# Designing a nanobody against a trypanosomatid NUDIX hydrolase

The target is a conserved NUDIX hydrolase from Trypanosomatidae.

Target sequence: MRDRYIRVGLNVLQERKYLRLCEITYTAEKNGTPEGAREVGDISASKWELVQRTTRQVPLDRYQRTPAPLAVDSTEICAFLSRGNESFLILVAQYRPPLDAVVIEFPAGLIDPGEDAKVAALRELKEETGYSACVEDVFDVSDAVCLEPGLSDSCCQFVKIRVDGDSKINCKPQPQLDDGEDIDVILLPLKLGKNVESDVTPTKMLKRLVAQKEGMNNRTIVDARLYMFLEGLSFFKHTSLKIATL

Starting nanobody, numbered sequentially: QVQLVESGGGSVQAGGSLRLSCAASGNTDSLYAYGWFRQAPGKEREGVAALNTVGGKTYYADSVKGRFTVSLDNAKNTVYLQMNSLKPEDTALYYCAADYVVVVGRELEAGWYAYWGQGTQVTVSA

The predicted pose of the binder on its target:
């Protein structure tokens, strides 16, 4: 059996306006006794570099009898737009300097102080896409999930929302973007019923859209969470694998 | 695959009218965005008129507003461009375009369309 691990301390190496470079010291614990570093500065301690959002409180103390709940930084929005008998996924596209690319993603944003993920998701959906929904239209909120745990402590919650595309409030959606934001809204058809051709699956539609942007200004790529979500929707139609039996 | 075929181009005098048609064939059940584009000699291709079937909205370039009307006959998978009060500046090769997805507010931008017709010529004499 593997030992329990404990975080001994966190050191802020540099802080900028939005990000901190940090180093965590941690050690294995066997039979209630730390095996490695028992104190900060022990050469036998394990270390892990990370980037932390400056919206996180500092210092982070993880060596406690009862661990604190995972902090949630942001919400990711799975917005299903209905119109008549058809369904669409509301997506966004924006330039992401770290990748030098336009990235197709779920709408997403930081959770404001005093706001829960459900409320933040409805607000961010309206701000980024112009589409409106109510709290009663939210049908799922995930537990805290990690985003890139090898690099960052950032966590999010996924919020699933039904958006009534036939409603008067949604006939002229107008985003409320901040200065410097440049976000395109994409309505991706979801054709999960009888599939008459494989080139109309949501994943293939996104791959085609990515390919047709090639050679223009910026390359276009798909966010990994969105990619795997769409792959999961088509999984049962392309293989004999029965995911439900897991 | 989707194929688009334009028709209805020709020559007309200024102040006249033309109606362009674009017949879509193949896997057309999945098309949600349609656009008309034009390219005059020595100029860049520009968006003229577009619509999407998700909200039923239509979009027009400022230069054609009030003169051109885009419409869709969903039963025939045919998109139309009614062009009235034609001017010599409207002389161009007109292209029909279509796509599986809607990019809201970008319907007049050619880069968001996967399928294109071969074009039909419109010539407006003074």
């Amino acid at each position: 059996m593997r030992d329990r691990y404990i975080r001994v301390g966190l050191n802020v190496l540099q802080e900028r306006k939005y990000l901190r470079l940090c180093e965590i010291t941690y050690t294995a614990e066997k039979n209630g006794t730390p095996e490695g570093a028992r104190e900060v500065g022990d050469i036998s301690a394990s270390k892990w570099e990370l980037v932390q959002r400056t919206t996180r409180q500092v210092p982070l103390d993880r060596y406690q009898r009862t661990p604190a709940p995972l902090a949630v930084d942001s919400t990711e929005i799975c917005a299903f737009l209905s119109r008549g008998n058809e369904s669409f996924l509301i997506l966004v596209a924006q330039y992401r300097p770290p990748l030098d690319a336009v990235v197709i993603e779920f709408p997403a944003g930081l959770i404001d102080p005093g706001e829960d993920a459900k409320v933040a998701a409805l607000r961010e959906l309206k701000e980024e896409t112009g589409y409106s929904a109510c709290v009663e239209d939210v049908f799922d909120v995930s537990d805290a999930v990690c985003l890139e745990p090898g690099l960052s402590d950032s966590c999010c919650q996924f919020v699933k929302i039904r958006v009534d595309g036939d409603s008067k409030i949604n006939c002229k959606p107008q985003p409320q973007l901040d200065d410097g934001e440049d976000i395109d809204v994409i309505l991706l058809p979801l054709k999960l019923g009888k599939n008459v051709e494989s080139d109309v699956t949501p994943t293939k539609m996104l791959k085609r859209l990515v390919a047709q942007k090639e050679g223009m200004n910026n390359r276009t790529i798909v966010d990994a969470r969105l990619y795997m979500f769409l792959e999961g929707l088509s999984f049962f139609k392309h293989t004999s694998l029965k995911i439900a039996t897991l | 695959q989707v194929q688009l075929v334009e028709s209805g181009g020709g020559s007309v005098q200024a102040g006249g009218s033309l109606r362009l048609s674009c017949a879509a064939s193949g896997n057309t059940d999945s098309l949600y965005a349609y656009g008309w584009f034009r390219q005059a000699p020595g100029k860049e291709r520009e968006g003229v008129a577009a619509l999407n079937t998700v909200g039923g909205k239509t979009y027009y370039a400022d230069s054609v507003k009030g003169r051109f009307t885009v419409s869709l006959d969903n039963a025939k998978n045919t998109v139309y461009l009614q062009m009235n009060s034609l001017k010599p500046e409207d002389t161009a090769l007109y292209y029909c375009a279509a796509d599986y997805v809607v990019v809201v507010g970008r319907e007049l931008e050619a880069g968001w369309y996967a399928y294109w017709g071969q074009g039909t010529q419109v010539t407006v004499s003074a």

All structures and binding effects described here are computed predictions, not experimental measurements.

## Mutant 1

N27Y/S30R/Y100D/V103S is expected to hurt binding relative to the starting design. In CDR3, Tyr100 rests against target Val200, Met205 and Arg208, whereas Asp100 offers only a salt bridge to Arg208. Ser103 gives up valine's packing on target Ile186. In CDR1, Tyr27 reaches target Glu197 and Arg30 stays against Val200. The lost hydrophobic contact probably outweighs the new charge pair. The starting design is retained.

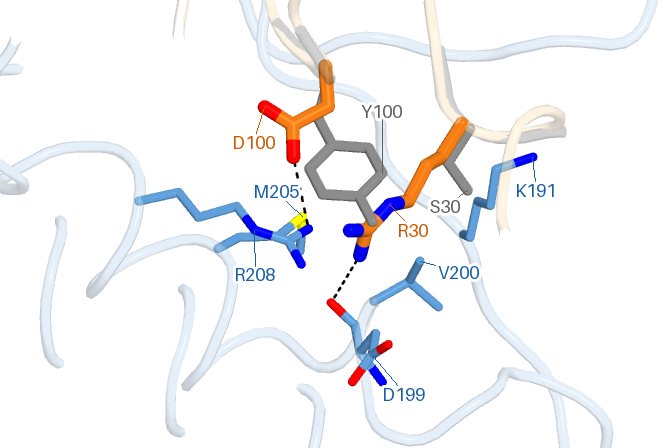
Y100D and S30R near target Val200, Met205 and Arg208, with old side chains gray, new ones orange and target residues blue. The close-ups each come from a single predicted structure, whose polar contacts are dashed; the description keeps to bonds found in a majority of the models.

## Mutant 2

Y32R/G55S/Y100R/V102Y is predicted to be very harmful and is discarded. No reliable pose emerges, so any explanation rests on the old contacts. Binder Tyr32 lies against target Lys191, and Tyr100 against target Arg208, so both new arginines could face like charges. Tyrosine may also be too bulky to replace Val102 beside target Leu187.

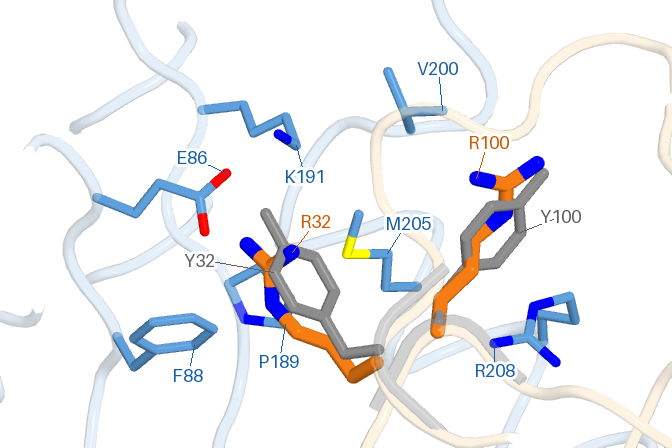
Y32R and Y100R laid onto the earlier design's pose, near target Glu86, Phe88, Lys191 and Arg208.

## Mutant 3

With Y32H/G55I, the modelled interface improves, and this becomes the best design so far. In CDR1, His32 preserves tyrosine's hydrogen bond to target Glu86 and its packing on Phe88, but loses Pro189 and Lys191. In CDR2, Ile55 only grazes target Tyr131, Cys171 and Pro173. Binder Asn27 gains contact with target Val200, while Asp99 and Tyr100 disengage from target Arg208. These contacts do not readily explain the gain.

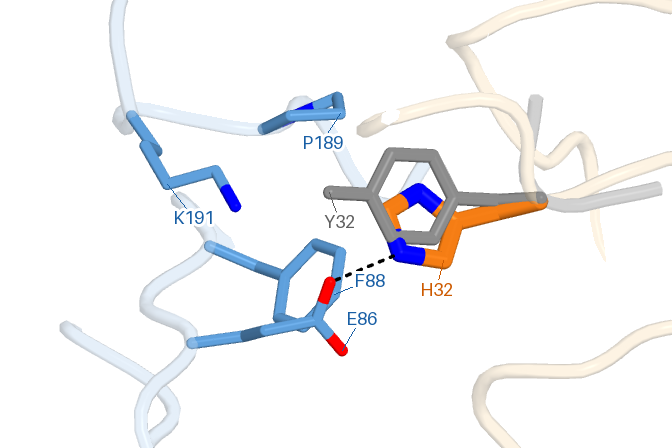
Y32H beside target Glu86, Phe88, Pro189 and Lys191.

## Mutant 4

Predicted binding is weaker for R106E/G111S, which is set aside. Arg106 in CDR3 forms salt bridges with target Asp182 and Asp184; glutamate instead puts a negative charge beside Asp184. Repulsion is the likely cause, since Ser111, like the glycine before it, hardly meets target Lys213 and Met216.

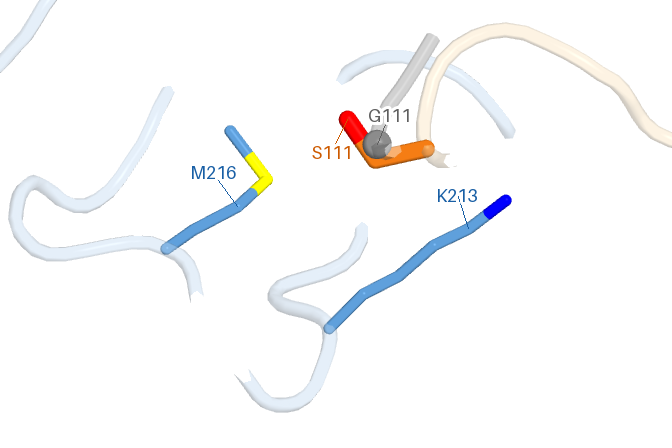
G111S near target Lys213 and Met216.

## Mutant 5

V54D/K57D/V102A/V104Y is expected to hurt severely and is dropped. The model cannot place it with confidence. Binder Val54, Val102 and Val104 all pack on target Leu187, and the latter two pair their backbones with the target strand at Leu187 and Val185. Introducing a charge, a smaller side chain and a bulky ring together plausibly disrupts this hydrophobic cluster. Binder Lys57 has no stable contact to lose.

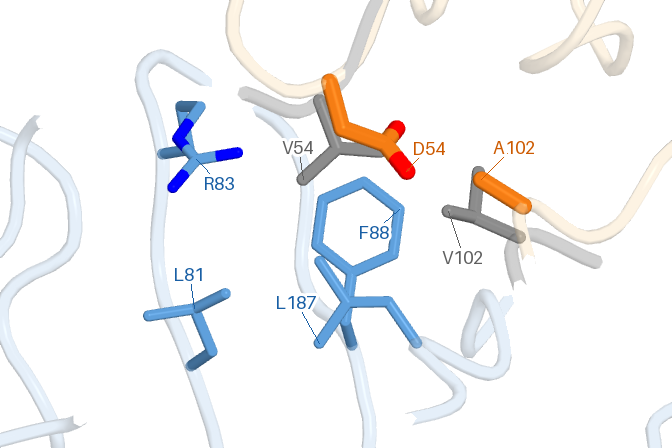
V54D and V102A near target Leu81, Arg83, Phe88 and Leu187.

## Mutant 6

The modelled interface deteriorates with V104L/R106Y/G111Q, so Mutant 3 remains the best design so far. Leu104 keeps valine's contacts and adds target Tyr131, while Gln111 packs on target Met216. Tyr106, however, replaces two salt bridges with a hydrogen bond to target Asp184. Losing the positive charge may cost more than the added packing returns.

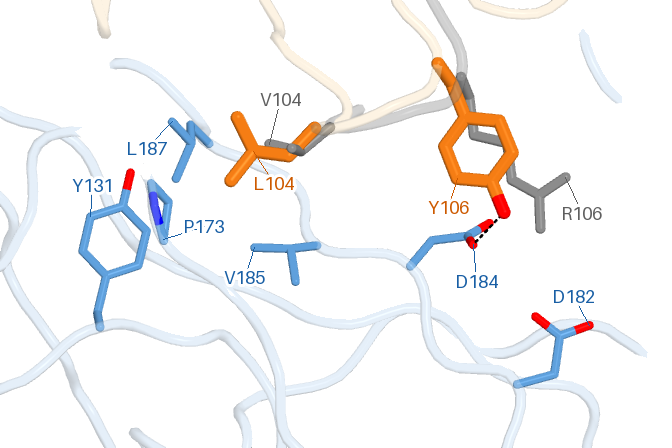
V104L and R106Y near target Tyr131, Asp182, Asp184, Val185 and Leu187.

## Mutant 7

For V104A/G111R/Y115R, predicted binding is much weaker, and the mutations are not kept. Ala104 retains the backbone hydrogen bond to target Val185 but is too short to pack on Val185 and Leu187. Arg115 replaces a ring lying against target Arg208 with a like charge. Either change could outweigh the new contact between Arg111 and target Asn217.

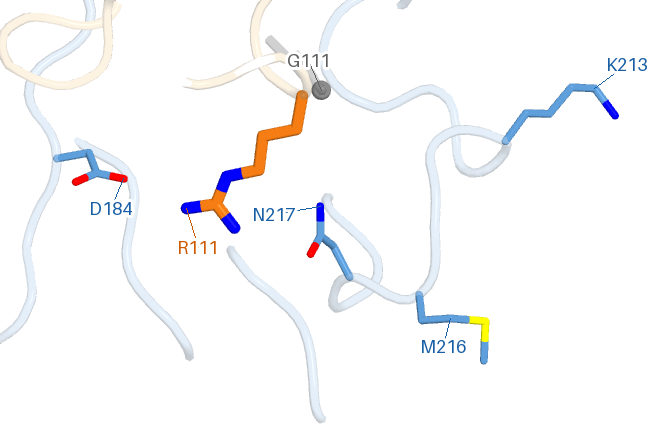
G111R near target Lys213, Met216 and Asn217.

## Mutant 8

H32L/V54K/G56L/G111D is predicted to be highly harmful and is abandoned. Its pose is uncertain, but leucine cannot reproduce the hydrogen bond from His32 to target Glu86. Lys54 would bring charge to a hydrophobic site on target Phe88 and Leu187, close to the positive Arg83. The two replaced glycines have little or no target contact.

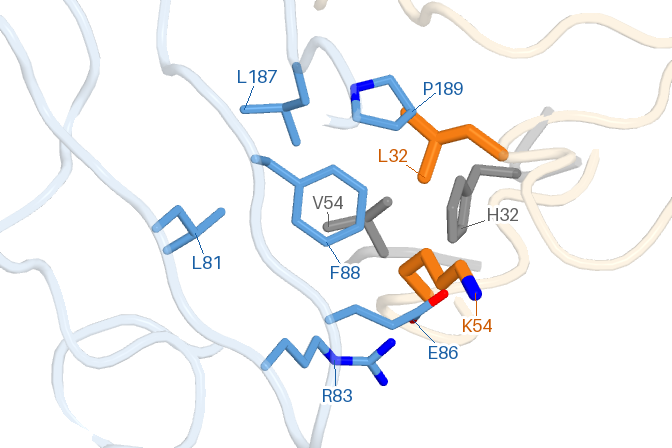
V54K and H32L laid onto the earlier design's pose, near target Arg83, Glu86, Phe88 and Leu187.

## Mutant 9

Under V54I/V103K, the modelled interface deteriorates sharply, and neither mutation is adopted. Ile54 matches valine's contacts, including a backbone hydrogen bond to target Arg83. Lys103 gains a salt bridge to target Asp184 but leaves Ile186, and neighboring Val102 loses its packing on target Leu187. This suggests that close hydrophobic fit along the strand matters more than another charge pair.

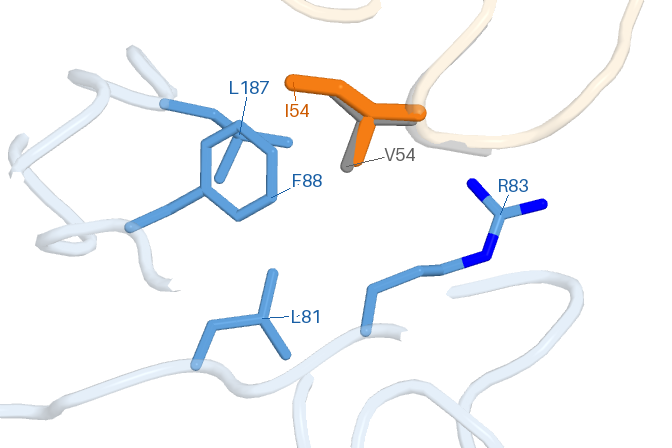
V54I beside target Leu81, Arg83, Phe88 and Leu187.

## Mutant 10

V101S/R106N/A114E is expected to hurt substantially and is rejected. Val101 packs on the target helix at Met205 and Leu209, whereas the small, polar serine only brushes its surroundings. Asn106 trades arginine's salt bridges for a hydrogen bond to target Asp184. Glu114 gains a salt bridge to target Arg208, apparently too little compensation, and binder Tyr115 loses its packing there.

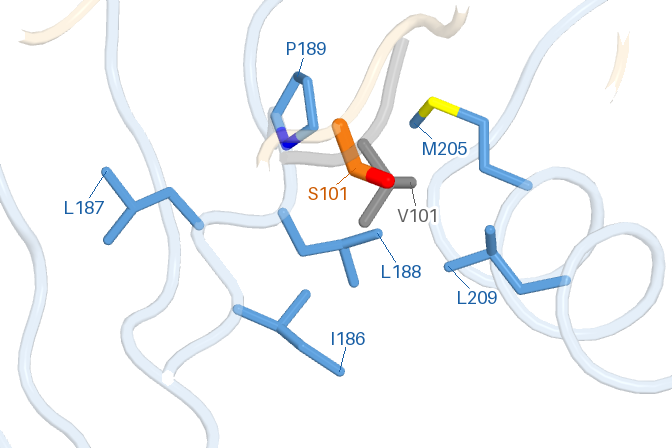
V101S among target Ile186, Leu188, Met205 and Leu209.

## Mutant 11

With R106T/G111N, predicted binding is far weaker, leaving Mutant 3 in place. Short, neutral Thr106 loses both salt bridges and scarcely reaches target Asp184, while Asn111 gains packing on target Lys213. Four different replacements of Arg106 have now accompanied a decline. This points to a need for its positive charge, although position 111 or other sites change each time too.

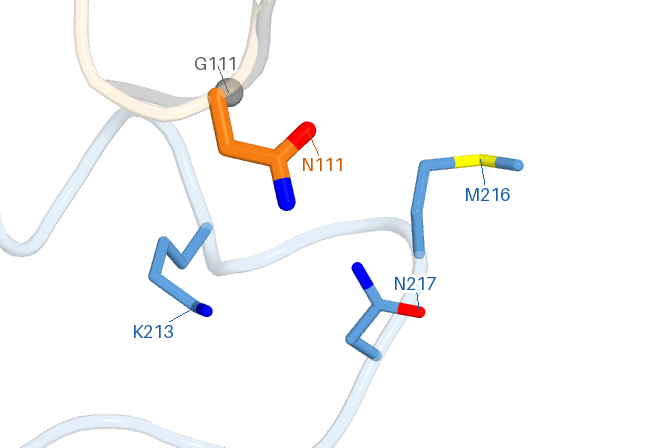
G111N near target Lys213, Met216 and Asn217.

## Mutant 12

S30L/G111E/W112Y is predicted to be helpful and becomes the best design so far. Where Ser30 in CDR1 makes only glancing contact, leucine packs on target Lys191 and Val200. Tyr112 preserves tryptophan's contact with target Leu209, and Glu111 stays at the fringe. The backbone of binder Tyr113 gains a hydrogen bond to target Gln212. Arg106 loses its bridge to target Asp182, which therefore seems dispensable. The added leucine packing is a plausible, though unisolated, source of the gain.

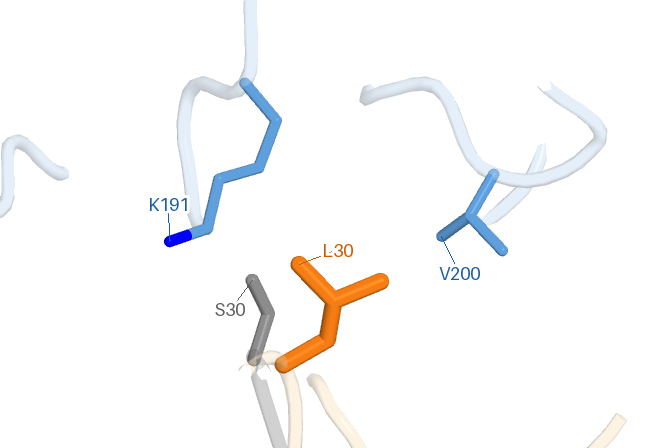
S30L beside target Lys191 and Val200.

## Mutant 13

V102R/V103R is expected to do great harm and is not carried forward. No dependable pose is found. The two valines lie along the target strand, with Val102 on Leu187 and Val103 on Asp184 and Ile186. Long, charged arginines probably fit poorly here and sacrifice valine's preference for a strand conformation.

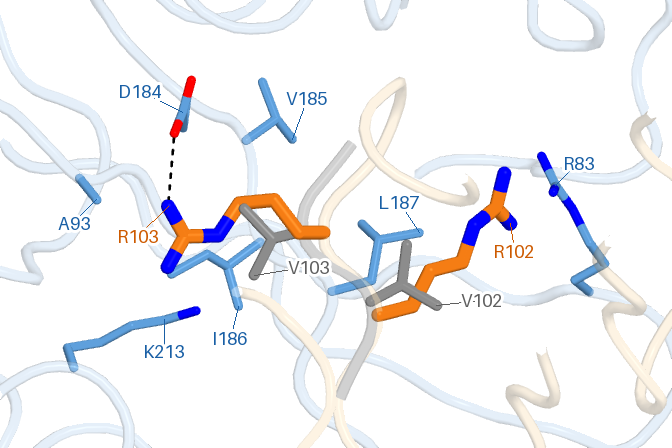
V102R and V103R near target Asp184, Val185, Ile186 and Leu187.

## Mutant 14

Predicted binding is stronger with L31I/Y100F/V101I/V104L, and all four mutations are kept. Val101 packs only on target Met205 in the preceding best design; isoleucine also reaches Leu188, Leu206 and Leu209. Phe100 retains target Val200 and Met205, so tyrosine's hydroxyl appears unnecessary. Leu104 holds target Val185 but loses Leu187, and Ile31 has no consistent contact. Fuller packing at position 101 is the likeliest explanation, though it is not tested alone.

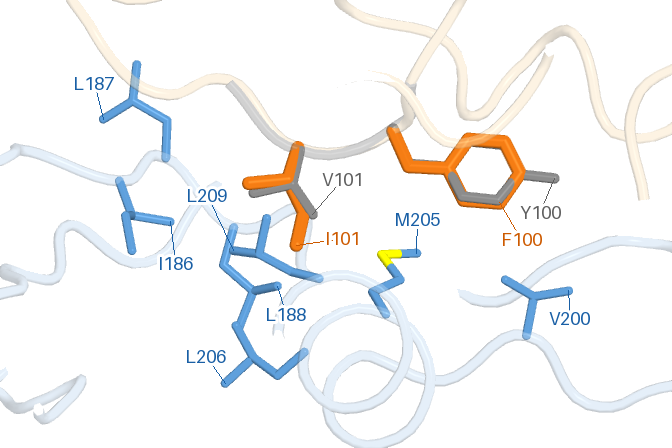
V101I and Y100F near target Leu188, Val200, Met205, Leu206 and Leu209.

## The final design

Mutant 14 is the overall best, with a confidently modelled interface and much stronger predicted binding than the starting nanobody. It combines the mutations of Mutants 3, 12 and 14.

Final sequence: QVQLVESGGGSVQAGGSLRLSCAASGNTDLIHAYGWFRQAPGKEREGVAALNTVIGKTYYADSVKGRFTVSLDNAKNTVYLQMNSLKPEDTALYYCAADFIVVLGRELEAEYYAYWGQGTQVTVSA

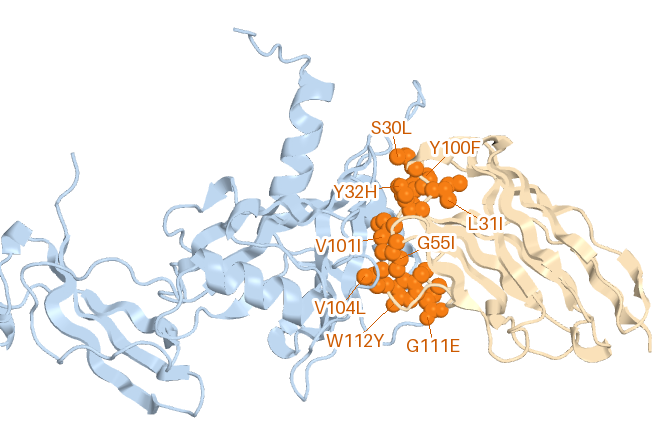
The final complex, with the target pale blue, the binder pale orange and side chains that differ from the start as orange spheres.

## What the target wants

The predictions favor a hydrophobic CDR3 that pairs with the target strand from Val185 to Leu187 and packs against the nearby helix. On the binder, this means an aromatic ring at 100, isoleucine at 101, valines at 102 and 103, and valine or leucine at 104. Arg106 complements target Asp184, while Tyr112 covers target Leu209, and Ala114 and Tyr115 rest on target Arg208.

Outside CDR3, the models favor Leu30 against target Lys191 and Val200, a hydrogen-bonding ring at 32 facing target Glu86 and Phe88, and Val54 on target Phe88 and Leu187.

They disfavor charged or undersized side chains at binder positions 100 to 104, charge at 54, loss of Arg106, and positive residues facing target Arg208. Because the mutations come in groups, these preferences are inferences, but in no mutant does a new salt bridge make up for lost hydrophobic packing.